# Nanobody designs against a DUF4160 domain-containing protein

Target, a DUF4160 domain-containing protein from Pseudomonadota: MTTKYRFREKYRIQLREKDHPPPHVHLTGGGMDVMLSLETVEVMMGKAPPLIIKEALAWVSAHQMQLLEDWKRCYP

Starting nanobody, numbered sequentially: QVQLQESGGGLVQAGGSLRLSCAVSGSTLDDSIFDWYRQAPGKQRELVASLFSESFTKYADSVKGRFTITRDNAKNTVYLQMNSLKPEDTAVYYCHALTDEDYEGGEAADYWGQGTQVTVSS

All structures and binding effects here are model predictions, and experiments could show something different.

## 1. F52V, G106F

Binder F52, in CDR2, rests against target K54, E55 and A58, and its backbone hydrogen-bonds to target R8. Binder G106, in CDR3, grazes target P49 and P50. Replacing both is predicted to weaken binding. The model cannot place the variant reliably, so contacts offer no explanation. The starting nanobody remains the current lead.

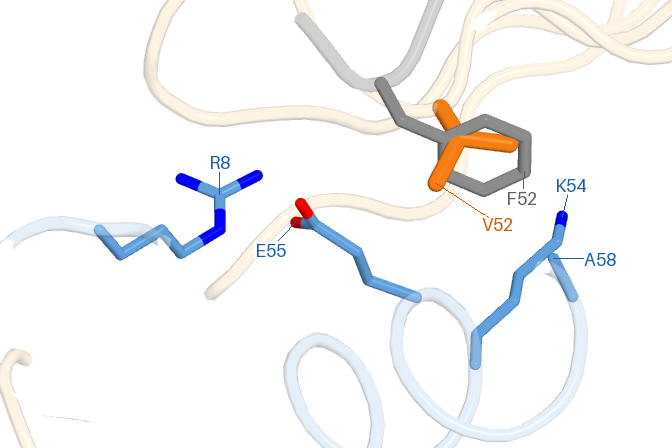
F52V, with the old side chain gray, the new one orange, and target R8, K54, E55 and A58 blue. Here and below, any dashes link polar atoms that lie close in one sampled model; the description keeps to bonds found in a majority of the models.

## 2. Y103F, E107D

Binder Y103 has no steady partner, and E107 brushes target P50. These replacements leave predicted binding about unchanged and are not kept. F103 skims target P49 and D107 still brushes P50, while target K54 loses its salt bridge to binder D35 and its packing with F52. Conservative changes at these peripheral positions appear tolerated.

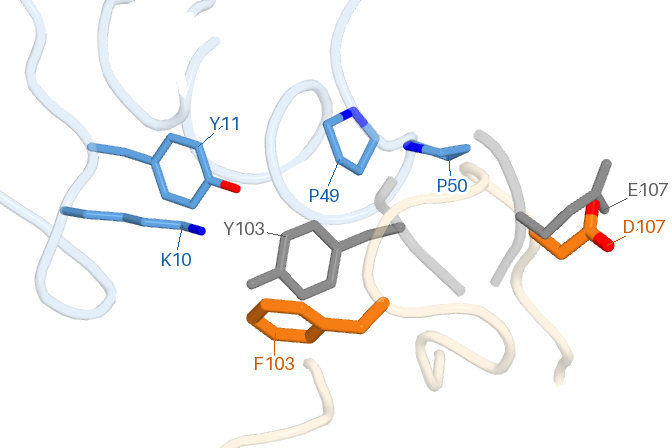
Y103F and E107D with target K10, Y11, P49 and P50.

## 3. F52E, Y103F

Binder F52 contacts target R8, K54, E55 and A58, whereas Y103 touches nothing consistently. This design is far less likely to bind, by the model. No dependable pose emerges. Since Y103F is tolerated in design 2, suspicion falls on F52E, which removes a ring and could put a negative charge beside target E55.

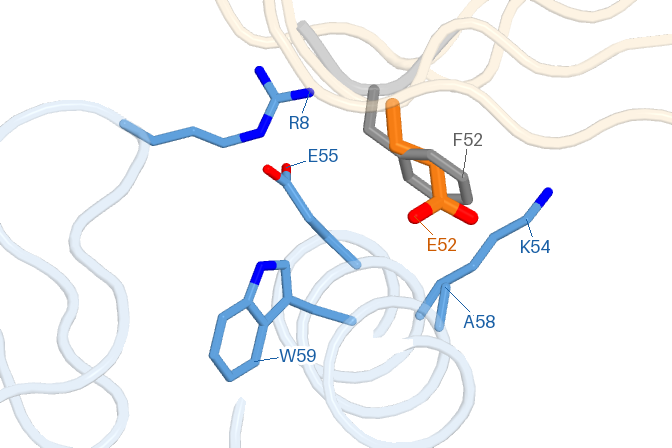
F52E laid onto the earlier pose, with target R8, K54, E55, A58 and W59.

## 4. L98F

Binder L98, in CDR3, leans on target L51. Phenylalanine here is predicted to strengthen binding greatly, and this design becomes the current lead.

F98 spans target P50, L51 and K54. The broader ring probably covers this helical patch more fully, including the hydrocarbon stem of the lysine. Binder D31 gains a salt bridge to target R8, and binder D100 a hydrogen bond to the target L51 backbone. Meanwhile, target R8 loses its bond to the binder D30 backbone, and target K54 loses its contacts with binder D35 and F52.

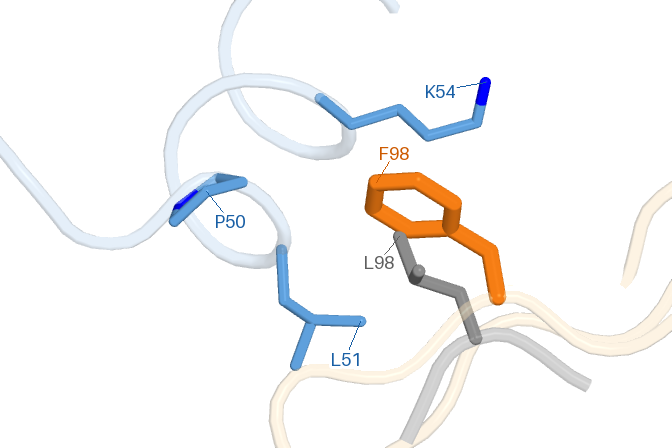
L98F with target P50, L51 and K54.

## 5. S55R, F98L, G106P

Binder S55 has no steady contact, F98 covers target P50, L51 and K54, and G106 grazes P50. The combination is predicted to weaken binding. L98 reaches target L51 and K54 but misses P50. Binder D35 and F52 regain target K54, while binder D31 and D100 lose their interactions. This largely undoes design 4, suggesting that the missing ring matters, though the other replacements may contribute.

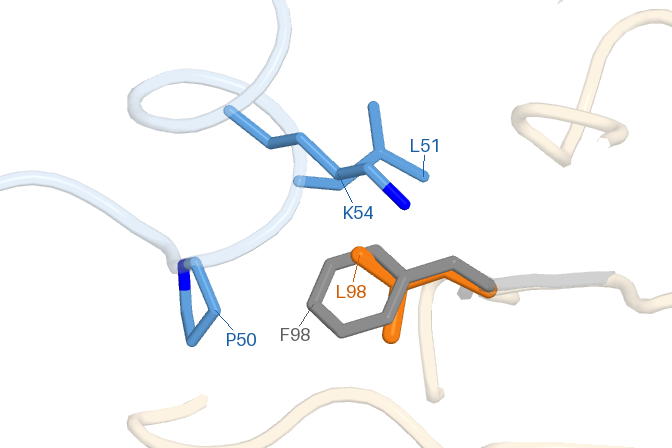
F98L with target P50, L51 and K54.

## 6. F56S

Binder F56, in CDR2, lies against target E55, A58 and W59. Serine makes the design much less likely to bind, by the model. Its placement is uncertain, but a small polar side chain presumably cannot cover the nonpolar surface of target A58 and W59.

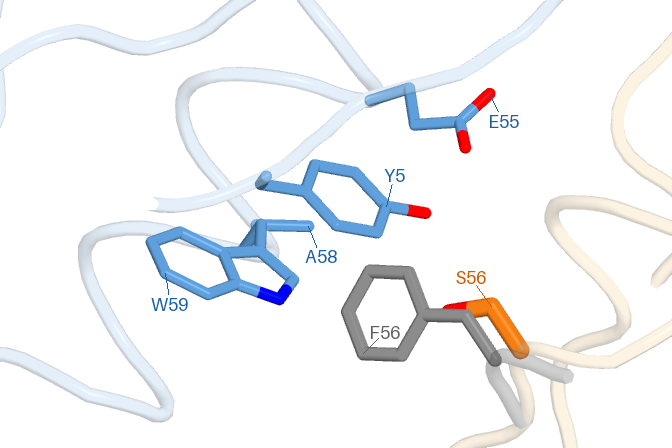
F56S laid onto the earlier pose, with target Y5, E55, A58 and W59.

## 7. F52A, F98L, G106F

In the current lead, F52 meets target R8, E55 and A58, F98 meets target P50, L51 and K54, and G106 skims P50. Replacing all three is predicted to weaken binding sharply. The model settles on no reliable complex. Losing two interface rings is a plausible cause, although the individual effects cannot be separated.

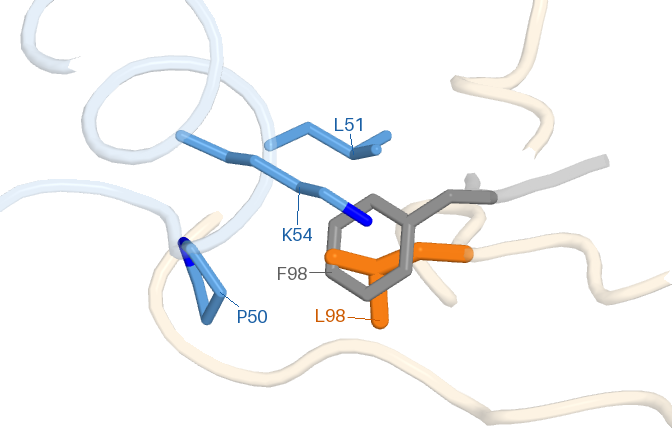
F98L beside target P50, L51 and K54.

## 8. F52I

Binder F52 bonds to target R8 through its backbone and sets its ring against target E55 and A58. Isoleucine alone is predicted to weaken binding greatly. I52 retains the R8 and E55 contacts but misses A58, and binder F56 loses target E55. Hydrophobicity seems insufficient without the ring's reach and flat shape.

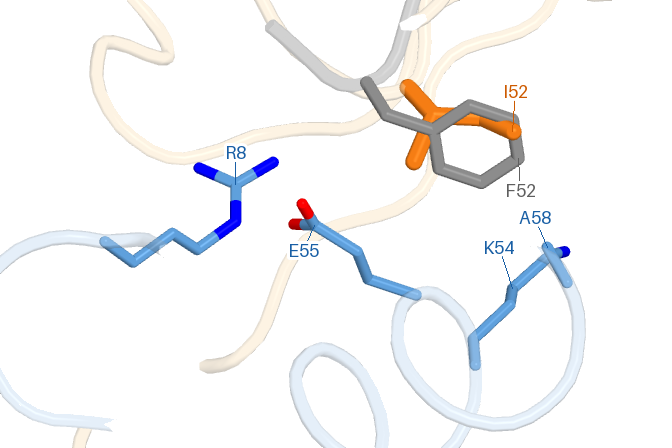
F52I with target R8, K54, E55 and A58.

## 9. F56I

Isoleucine replaces the binder ring that contacts target E55, A58 and W59. By the model, the result is far less likely to bind. There is no trustworthy pose to inspect. With both serine and isoleucine faring poorly, this position probably needs a broad aromatic surface.

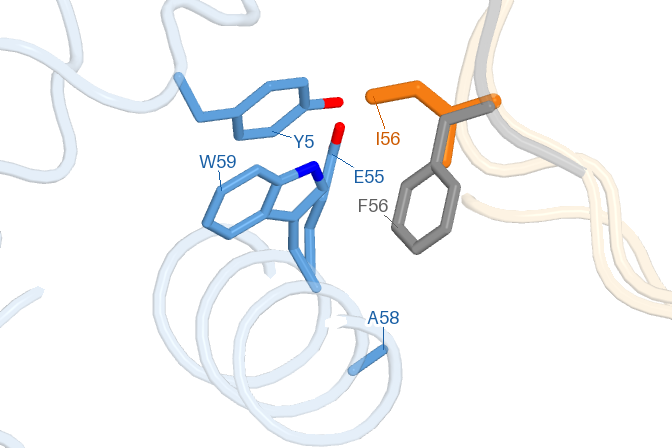
F56I laid onto the earlier pose, with target Y5, E55, A58 and W59.

## 10. F52G, F98L, D100E

Binder F52 touches target R8, E55 and A58, and F98 touches target P50, L51 and K54. Binder D100 rests on target L51 and hydrogen-bonds to its backbone. These replacements are predicted to weaken binding severely. The variant cannot be positioned with confidence. As in design 7, two rings disappear, which obscures any effect of lengthening D100.

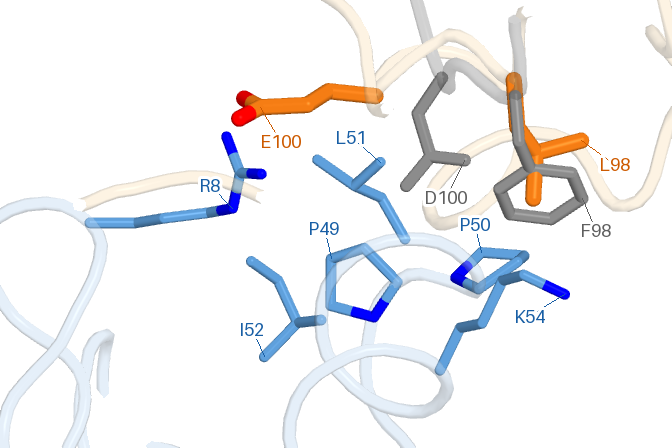
D100E and F98L laid onto the earlier pose, with target R8, P49, P50, L51, I52 and K54.

## 11. K58L, G106F

Binder K58 only grazes target A58, as G106 does target P50. This design is more likely to bind, by the model, and becomes the current lead.

L58 lightly contacts target A58 and A62, while F106 settles against A48 and P49 in a target loop. The ring plausibly adds nonpolar contact that glycine cannot supply, and leucine may suit the alanines better than lysine does. Neither replacement is tested alone. G106F also appears in designs 1 and 7, where losing F52 may mask any benefit.

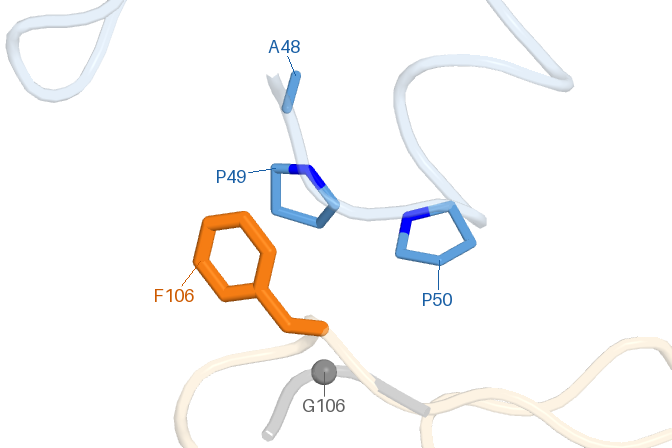
G106F with target A48, P49 and P50.

## 12. F98L, G105L

Binder F98 spans target P50, L51 and K54, and G105 brushes target P49 and P50. The pair of replacements is predicted to weaken binding. L98 holds only target K54, and L105 finds no steady partner. Binder D35 and F52 regain K54 and Y103 meets target P49, but these gains apparently cannot offset the lost coverage of P50 and L51.

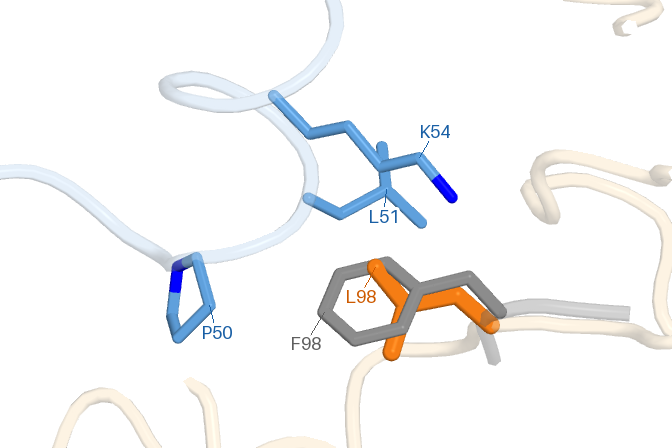
F98L near target P50, L51 and K54.

## 13. T28S

Binder T28, in CDR1, makes no lasting target contact. With serine, the design is about as likely to bind, by the model, and the current lead stands. S28 also lacks a partner, so the missing methyl group probably matters little.

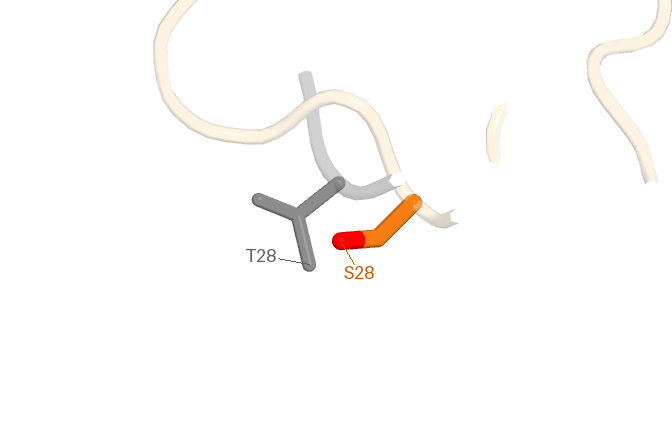
T28S, with no target residue close enough to draw.

## 14. S53W, G105H

Binder S53 skims target Y5, and G105 skims target P49 and P50. Enlarging both is predicted to weaken binding greatly. W53 presses against target R8, while H105 has no steady contact. Binder Y103 gains target Y11 and P49, and F106 gains target K47, but the backbones of binder S32 and F52 lose their hydrogen bonds to R8. The bulky tryptophan may displace that arginine, though G105H could share responsibility.

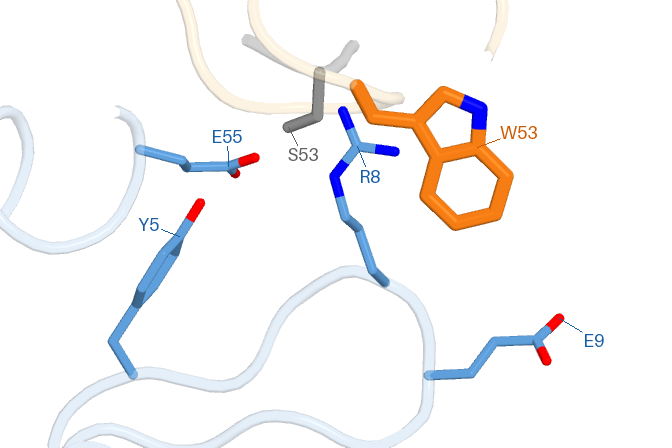
S53W with target Y5, R8, E9 and E55.

## 15. E54G

Binder E54 has no consistent target partner. Glycine leaves predicted binding essentially unchanged and is not carried forward. G54 makes no steady contact either, but binder S53 now rests on target R8 and hydrogen-bonds to target E55, while F52 loses its bond to R8. These shifts may roughly cancel.

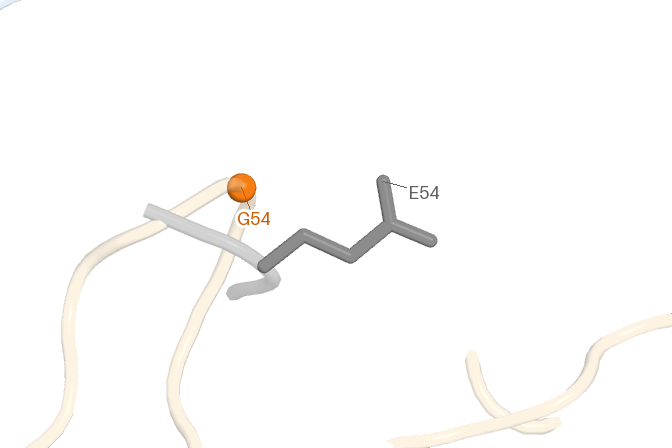
E54G, with no target residue near enough to show.

## 16. F52H

Histidine replaces the binder phenylalanine that contacts target R8, E55 and A58. The design is much less likely to bind, by the model. Like I52, H52 keeps R8 and E55 but loses A58. Binder S53 adds hydrogen bonds to target Y5 and E55, and F106 adds packing with target P50. Even so, a smaller, more polar ring seems a poor substitute.

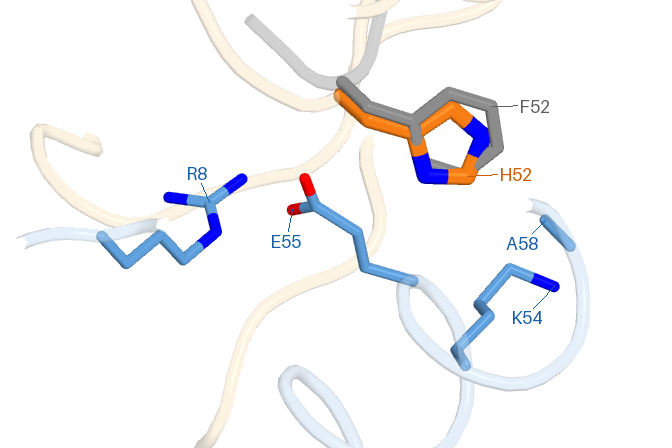
F52H with target R8, K54, E55 and A58.

## 17. S32T

The backbone of binder S32 hydrogen-bonds to target R8. Threonine is predicted to weaken binding. T32 loses that bond and merely brushes target R8 and L51. Its branched side chain may nudge the backbone out of bonding position.

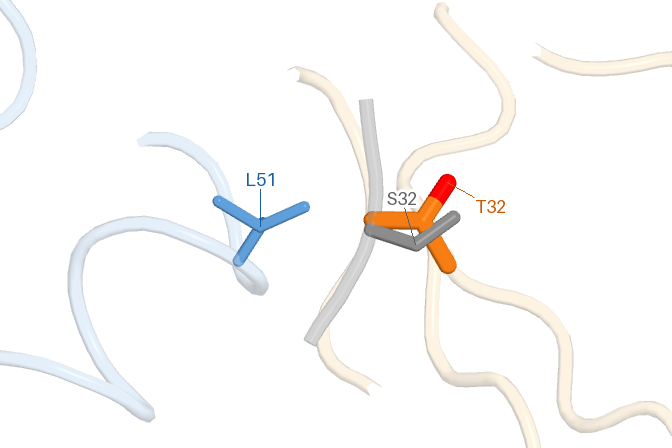
S32T with target L51.

## 18. D30N, Y103V, A108S

Binder D30 and Y103 lack steady contacts in the current lead, and A108 sits against target P50. Together, the replacements are predicted to strengthen binding, making this design the current lead.

N30 has no steady partner, V103 grazes target P49, and S108 stays against P50. Binder F106 gains packing with target K47 and P50. The benefit may therefore come indirectly, from a better-seated CDR3, but no single replacement can be credited.

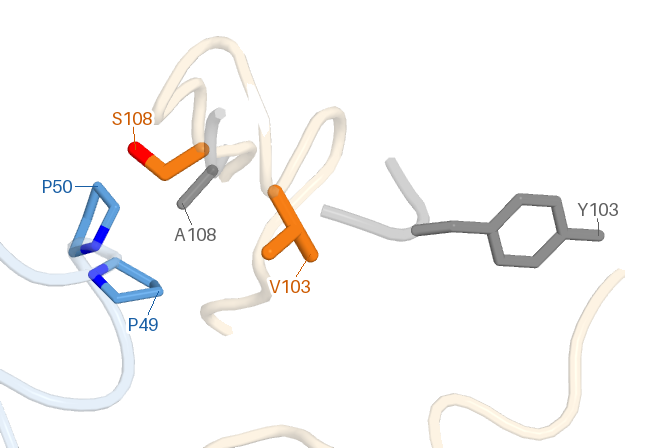
A108S and Y103V with target P49 and P50.

## 19. F98V, D100F

Binder F98 covers target P50, L51 and K54, while D100 touches L51 and bonds to its backbone. This design is far less likely to bind, by the model. V98 reaches only target K54, and F100 contacts target L51 and I52 without the hydrogen bond. Binder F106 and S108 lose target P50, and target R8 trades its salt bridge with D31 for a bond to the N30 backbone. A ring at binder position 100 apparently cannot make up for these losses.

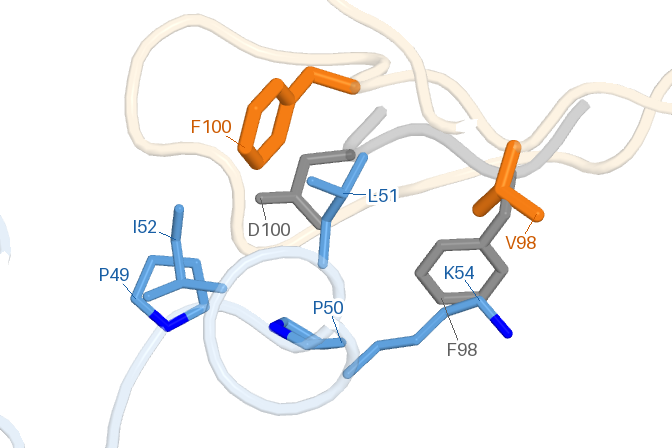
D100F and F98V with target P49, P50, L51, I52 and K54.

## What the predictions favor

Design 18 is the best overall and, by the model, far more likely to bind than the starting nanobody. It carries D30N, K58L, L98F, Y103V, G106F and A108S.

Final sequence: QVQLQESGGGLVQAGGSLRLSCAVSGSTLNDSIFDWYRQAPGKQRELVASLFSESFTLYADSVKGRFTITRDNAKNTVYLQMNSLKPEDTAVYYCHAFTDEDVEGFESADYWGQGTQVTVSS

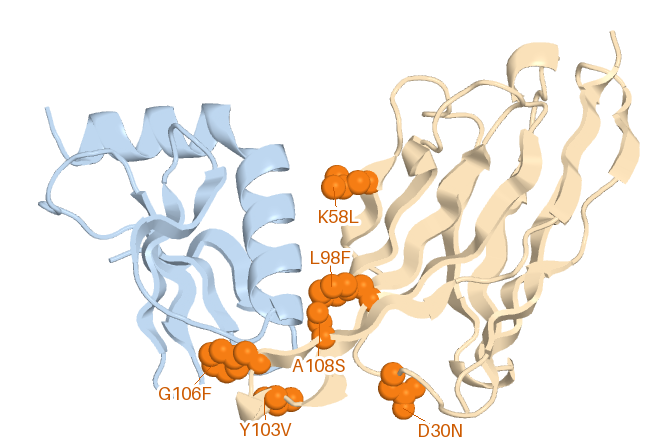
The whole final complex, with the target pale blue, the binder pale orange, and side chains that differ from the start as orange spheres.

The predictions favor phenylalanines along the target's helical surface and adjoining loop. Binder F52 covers target E55 and A58, F56 covers target Y5, E55, A58 and W59, and F98 covers target P50, L51 and K54. Single replacements support each of these. Binder F106 extends the interface over target M32 and K47 through P50, although its support comes from combined replacements. Alongside the rings, nonpolar binder I33 meets target L51 and K54, and small S108 meets target P50.

The favored polar contacts center on target R8, which forms a salt bridge with acidic binder D31 and hydrogen bonds with the backbones of S32 and F52. Binder D100 also bonds to the target L51 backbone, whereas the salt bridge from binder D35 to target K54 appears dispensable.

The predictions argue against smaller side chains, whether aliphatic or polar, at binder positions 52 and 56, and against leucine or valine at 98. They also disfavor branching at 32 and possibly bulk at 53, where changes coincide with lost hydrogen bonds to target R8.